User: How does this starting nanobody sit on its target, a bacterial AlpA family phage regulatory protein?

Target: MSELRLYRLADIIGDKKQGIKPIIPVGRSSWYRGVQDGRYPKPVMLTKATPAWRSDEIDALIEKVSQESAAQR

Starting design: DVQLQESGGGLVQAGGSLRLSCAASGSIDDLAHIGWWRQAPGKEREFVARIDSHLRKRLADSVKGRFTISIDSAENTLALQMNRLKPEDTAVYYCFALKDSFYWGQGTQVTVSS

Expert: The binder's CDR1 and CDR2 meet a target loop spanning Lys21 to Pro25, hydrogen-bonding to its backbone. Along a target helix, binder Arg50 and Arg58 pair with Asp59 and Glu63, while binder Trp37, Phe102 and Trp104 cover the stretch from Val65 to Ala70. Numbering is sequential along each chain, with no antibody scheme. All structures and outcomes here are computed predictions about the interface, not measurements.

User: Does Arg50→Tyr leave the binder's affinity intact?

Expert: No, predicted affinity drops sharply. Arg50, in CDR2, forms salt bridges with target Asp59 and Glu63 and rests against Ile62. With tyrosine, no reliable binding arrangement emerges, plausibly because a neutral ring cannot complement that acidic patch.

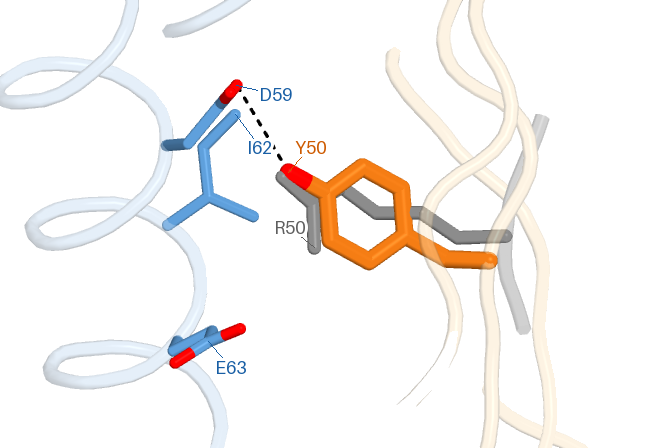
Arg50→Tyr near target Asp59, Ile62 and Glu63, with the old side chain gray, the new one orange and target residues blue. Throughout, dashed lines are the polar contacts of just the one model drawn; the text counts only contacts that most of the models share.

User: Can you tell me whether Lys99→Arg makes this a weaker binder?

Expert: Not weaker, just about equivalent in the prediction. Either side chain at this CDR3 position only grazes target Pro25, so the replacement seems to have little to act on. Lys99 stays.

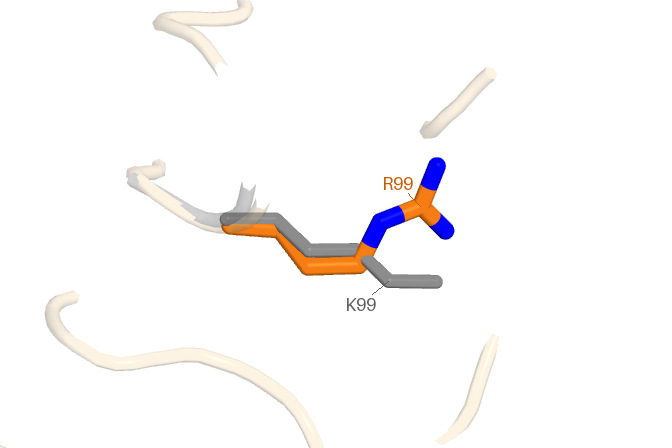
Lys99→Arg, with no target residue close enough to be drawn.

User: Would Ser53→Asp make the binder better?

Expert: Probably not; it looks far worse in the model. Ser53, in CDR2, lies against target Lys21 and hydrogen-bonds to the backbone of Pro22. The aspartate variant cannot be placed with confidence. A likely reason is that serine can donate a hydrogen bond to a backbone carbonyl, whereas a carboxylate cannot.

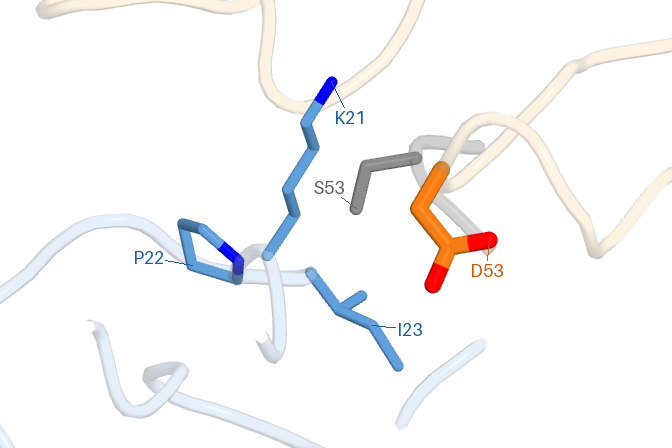
Ser53→Asp beside target Lys21, Pro22 and Ile23.

User: Say what His54→Val does to the interaction with the target.

Expert: It is predicted to loosen it greatly. His54, in CDR2, touches target Asp11 and Ile23 and hydrogen-bonds to the Lys21 backbone. Valine is shorter and has no polar group, which may explain why the complex becomes uncertain.

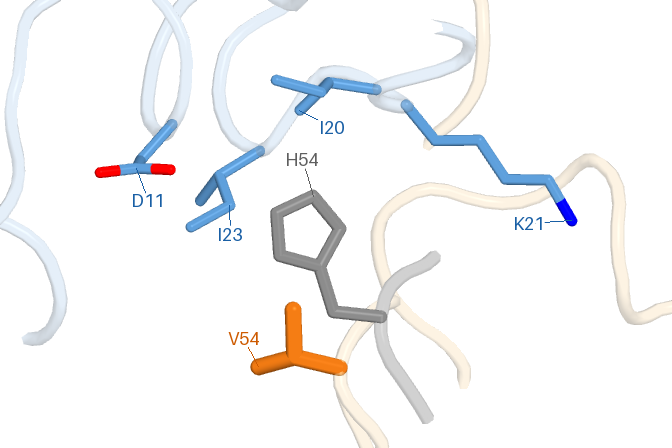
His54→Val among target Asp11, Ile20, Lys21 and Ile23.

User: Does the Arg58→Thr variant still hold onto the target as well as before?

Expert: Yes, about as well, by prediction. Arg58, in CDR2, forms salt bridges with target Asp59 and Glu63, while threonine makes no lasting contact. Those bridges therefore appear dispensable, perhaps because binder Arg50 engages the same acids. With no gain, the replacement is set aside.

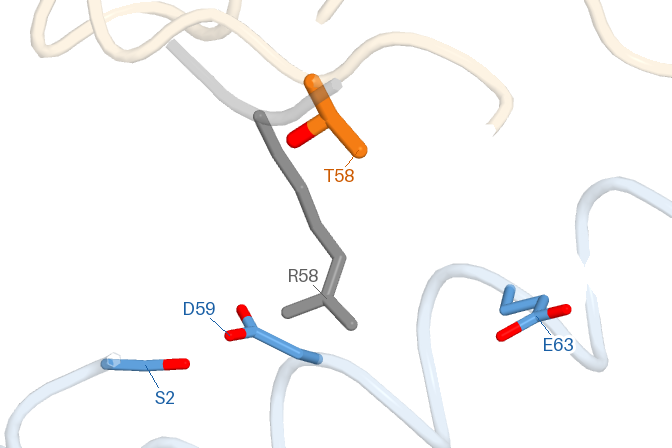
Arg58→Thr with target Ser2, Asp59 and Glu63.

User: I'm thinking about Ala32→Gly. Worth it?

Expert: Probably not; binding is predicted to fall steeply. Ala32, in CDR1, nestles against target Ile23 and Pro25, and the glycine variant finds no convincing fit. Removing the methyl group probably costs nonpolar contact and makes the binder's loop more flexible.

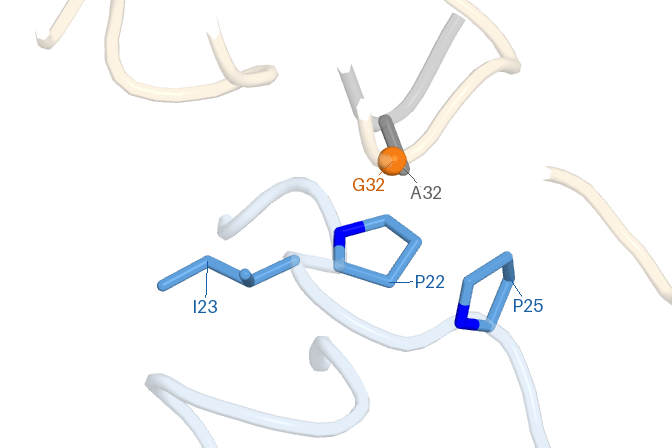
Ala32→Gly next to target Pro22, Ile23 and Pro25.

User: Does Arg50→Ser leave affinity intact?

Expert: No, computed affinity drops. Serine keeps none of arginine's contacts with target Asp59, Ile62 and Glu63, and binder His33 also stops packing against target Ile23. The side chain is uncharged and seems too short to reach the helix.

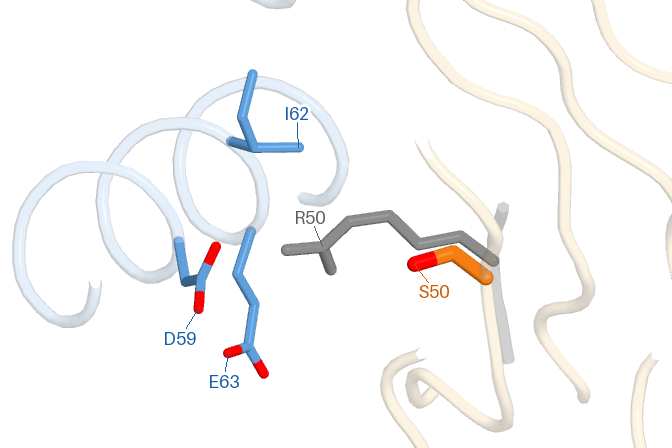
Arg50→Ser facing target Asp59, Ile62 and Glu63.

User: I was wondering whether Ser53→Lys weakens the binder.

Expert: Yes, a much weaker binder is expected. Serine's contacts with target Lys21 and Pro22 give way to an unsettled complex. Since both charges fare badly here, the site probably suits a small, neutral hydrogen-bonding group.

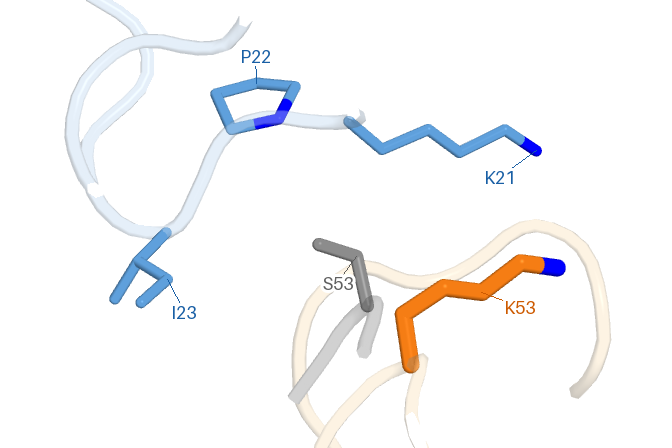
Ser53→Lys alongside target Lys21, Pro22 and Ile23.

User: Would His33→Met make the binder better?

Expert: Probably not; the prediction is worse. His33, in CDR1, touches target Ile23 and Ile62 and hydrogen-bonds to the Ile23 backbone. Methionine retains only the Ile62 contact, suggesting that nonpolar bulk cannot stand in for the polar link to the loop.

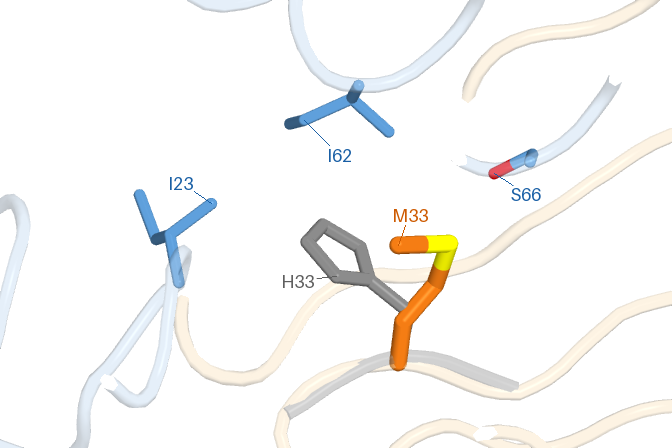
His33→Met with target Ile23, Ile62 and Ser66.

User: Say what Arg50→Val does to the interaction.

Expert: It loosens the modelled interaction severely, leaving no dependable placement on the target. Valine presumably lacks the reach and charge to pair with target Asp59 and Glu63. The contacts do not explain why serine does less harm.

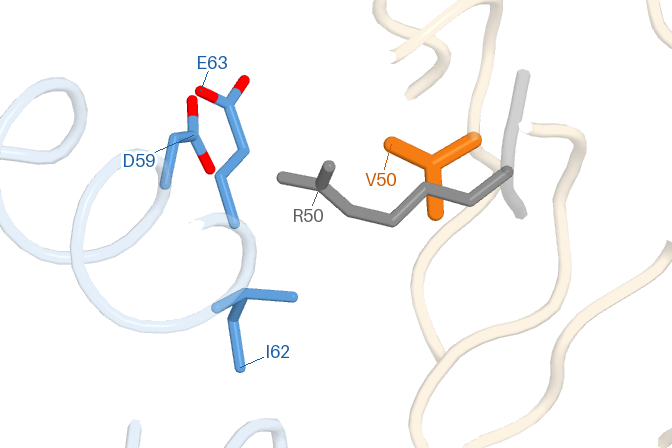
Arg50→Val opposite target Asp59, Ile62 and Glu63.

User: Does the Arg58→Tyr variant hold on as well as before?

Expert: Yes, and it is predicted to hold better, so it succeeds the starting sequence as the working design. Tyrosine trades the salt bridges to target Asp59 and Glu63 for glancing contact with Arg5, Tyr7 and Asp59. Binder His33 also loses its packing against target Ile23, and binder Arg50 its bridge to Asp59. These contacts do not account for the gain.

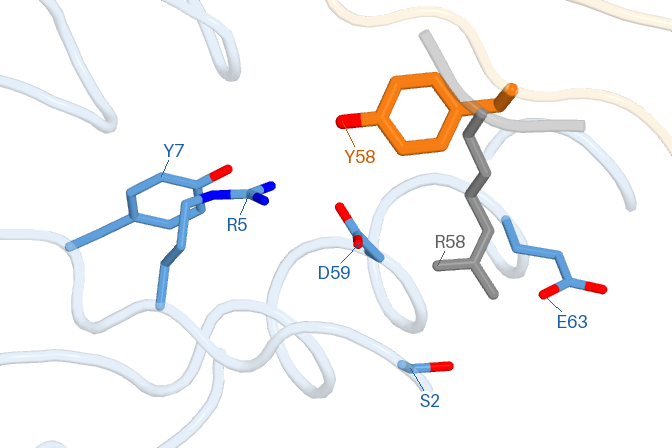
Arg58→Tyr near target Arg5, Tyr7, Asp59 and Glu63.

User: What about Lys99→Asn on that working design? Worth it?

Expert: Not for binding; no real change is expected. Asparagine brushes target Pro25 just as lysine does, so the positive charge seems unimportant here. The working design keeps Lys99.

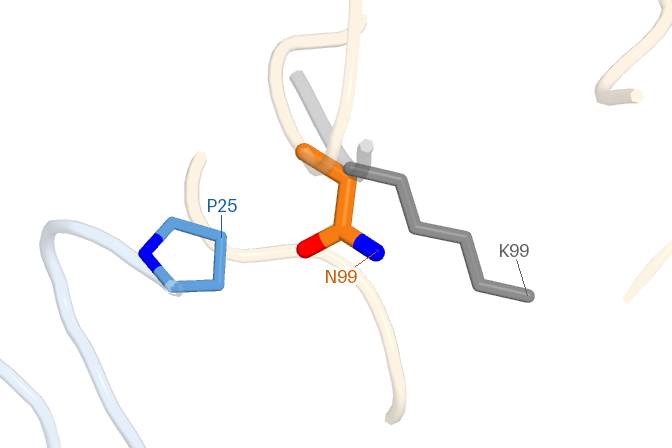
Lys99→Asn beside target Pro25.

User: Does Phe102→Leu leave affinity intact?

Expert: No, predicted affinity falls a long way. Phe102, in CDR3, covers target Val65, Ser66 and Ser69, whereas leucine misses Ser66. Binder Trp37, Arg45 and Asp52 lose packing against target Ala70, Arg73 and Ile23, respectively. Binder Arg45 does gain a backbone hydrogen bond with target Gln67, and Arg50 regains its Asp59 bridge, but these do not compensate. The flat ring may help seat the binder along the helix.

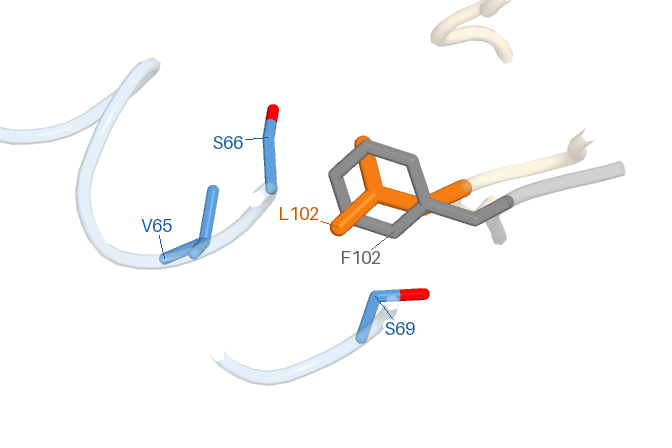
Phe102→Leu against target Val65, Ser66 and Ser69.

User: Might His33→Gln make this a weaker binder?

Expert: Not weaker; stronger, in fact, according to the prediction. Glutamine preserves the hydrogen bond to the target's Ile23 backbone and the contact with Ile62, while binder Arg50 recovers its salt bridge with target Asp59. The flexible amide may let loop and helix be engaged more comfortably together. Gln33 joins Tyr58 in the working design.

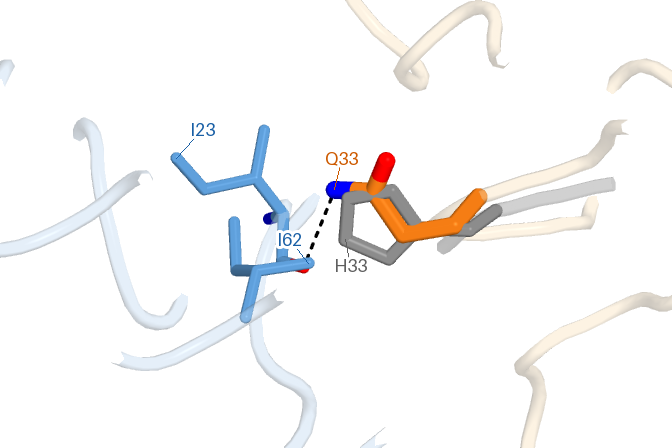
His33→Gln with target Ile23 and Ile62.

User: Would Ala32→Ile improve the binder?

Expert: Probably not; computed binding is far worse. Isoleucine adds target Pro22 to the existing Ile23 and Pro25 contacts. However, binder Asp29 loses its backbone hydrogen bond with target Lys21, and binder His54 no longer rests on target Asp11 and Ile23. The extra bulk probably pushes its neighbors out of position.

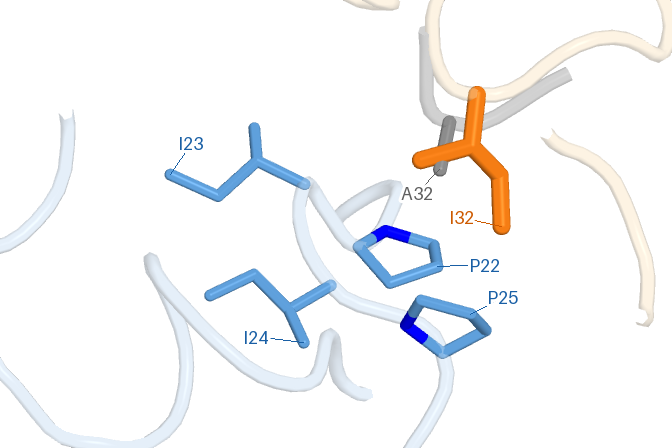
Ala32→Ile beside target Pro22, Ile23, Ile24 and Pro25.

User: Tell me what Gln33→Asn does to the interaction.

Expert: It is expected to loosen it drastically. Glutamine links the target's Ile23 backbone with Ile62, but asparagine yields no trustworthy complex. The amide is the same on a chain one carbon shorter, so reach appears to matter.

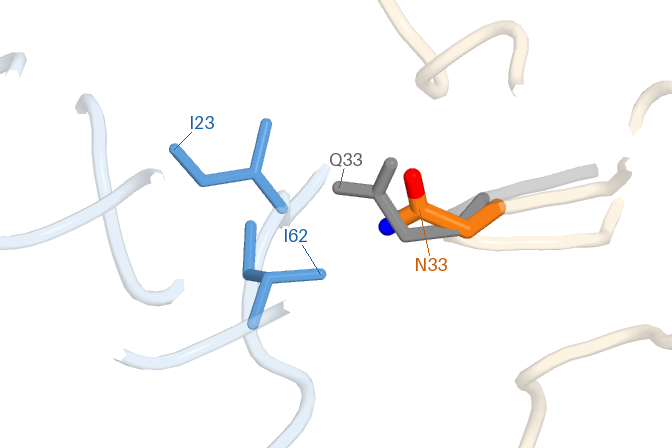
Gln33→Asn near target Ile23 and Ile62.

User: With Gln33 and Tyr58 in place, does Ser53→Asp hold on as well as the working design?

Expert: No, its predicted hold is far poorer. Serine still meets target Lys21 and the Pro22 backbone, and aspartate again leaves the binder's position unresolved. As in the earlier trial, the missing hydroxyl is a plausible cause.

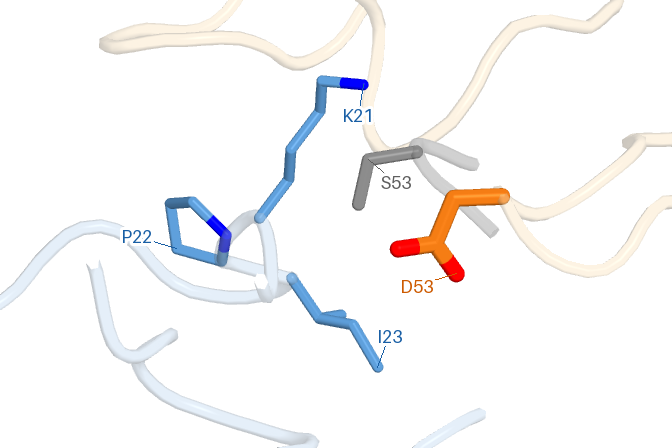
Ser53→Asp with target Lys21, Pro22 and Ile23.

User: I'm considering Arg50→Glu. Worth it?

Expert: Probably not; a large fall in binding is predicted. In the working design, arginine pairs with target Asp59 and leans on Ile62. Glutamate gives no well-defined complex, likely because it removes that pairing and brings negative charge toward an acidic surface.

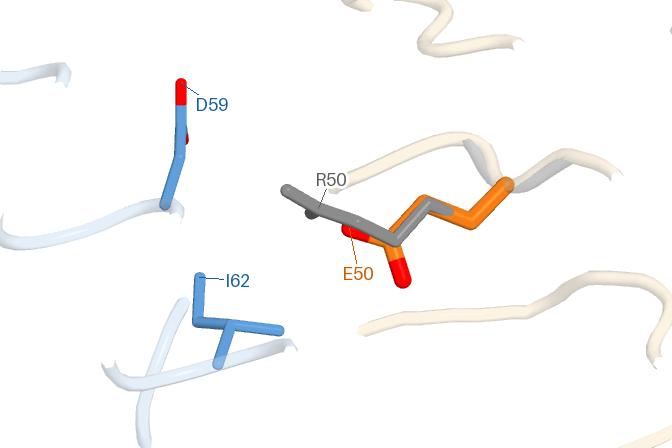
Arg50→Glu laid onto the earlier design's pose, near target Asp59 and Ile62.

User: Does Leu98→Trp leave affinity intact?

Expert: Predicted affinity actually increases, and the replacement is kept. Leu98, in CDR3, touches only target Pro25, while tryptophan also reaches Ile24, Ile62 and Val65. Its broad ring seems to fill a hydrophobic patch between loop and helix, outweighing binder His54's lost packing against target Asp11 and Ile23.

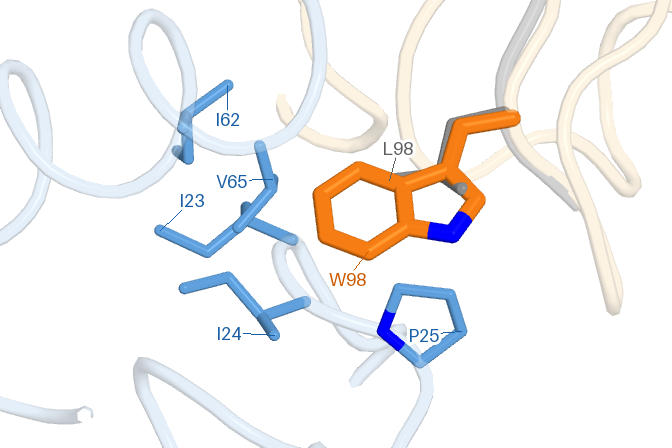
Leu98→Trp among target Ile23, Ile24, Pro25, Ile62 and Val65.

User: Which design comes out best overall?

Expert: The one carrying His33→Gln/Arg58→Tyr/Leu98→Trp. It is predicted to bind far better than the start, with a confidently modelled interface.

Final design: DVQLQESGGGLVQAGGSLRLSCAASGSIDDLAQIGWWRQAPGKEREFVARIDSHLRKYLADSVKGRFTISIDSAENTLALQMNRLKPEDTAVYYCFAWKDSFYWGQGTQVTVSS

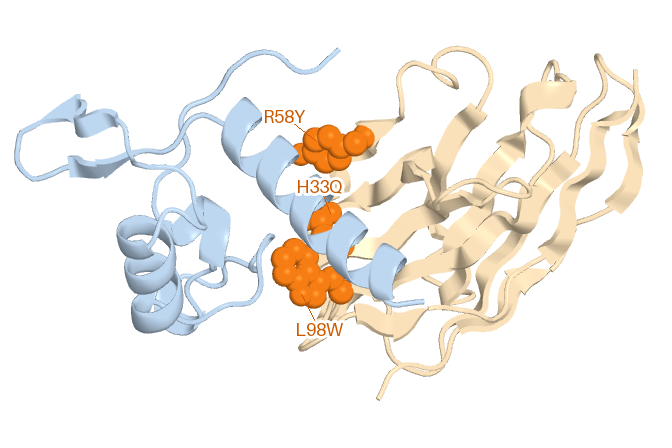
The whole final complex, target pale blue and binder pale orange, with the side chains from His33→Gln/Arg58→Tyr/Leu98→Trp as orange spheres.

User: What does this target want from a binder?

Expert: The predictions favor a close fit to the target's Lys21 to Pro25 loop. On the binder, that means alanine at 32, with Ser53, His54 and Gln33 supplying hydrogen bonds to the target backbone. Toward the helix, they favor the long, positive Arg50 for target Asp59, the aromatic Phe102 over Val65, Ser66 and Ser69, and the large Trp98 spanning loop and helix. Tyrosine is preferred at binder position 58, where it ends up against target Asp59, while position 99 tolerates both replacements tried.

They disfavor shrinking or enlarging Ala32, putting a charge at 53, giving up Arg50, and swapping the rings at 54 or 102 for smaller aliphatic groups. At 33, they argue against any side chain too short or too nonpolar to bond to the target's backbone.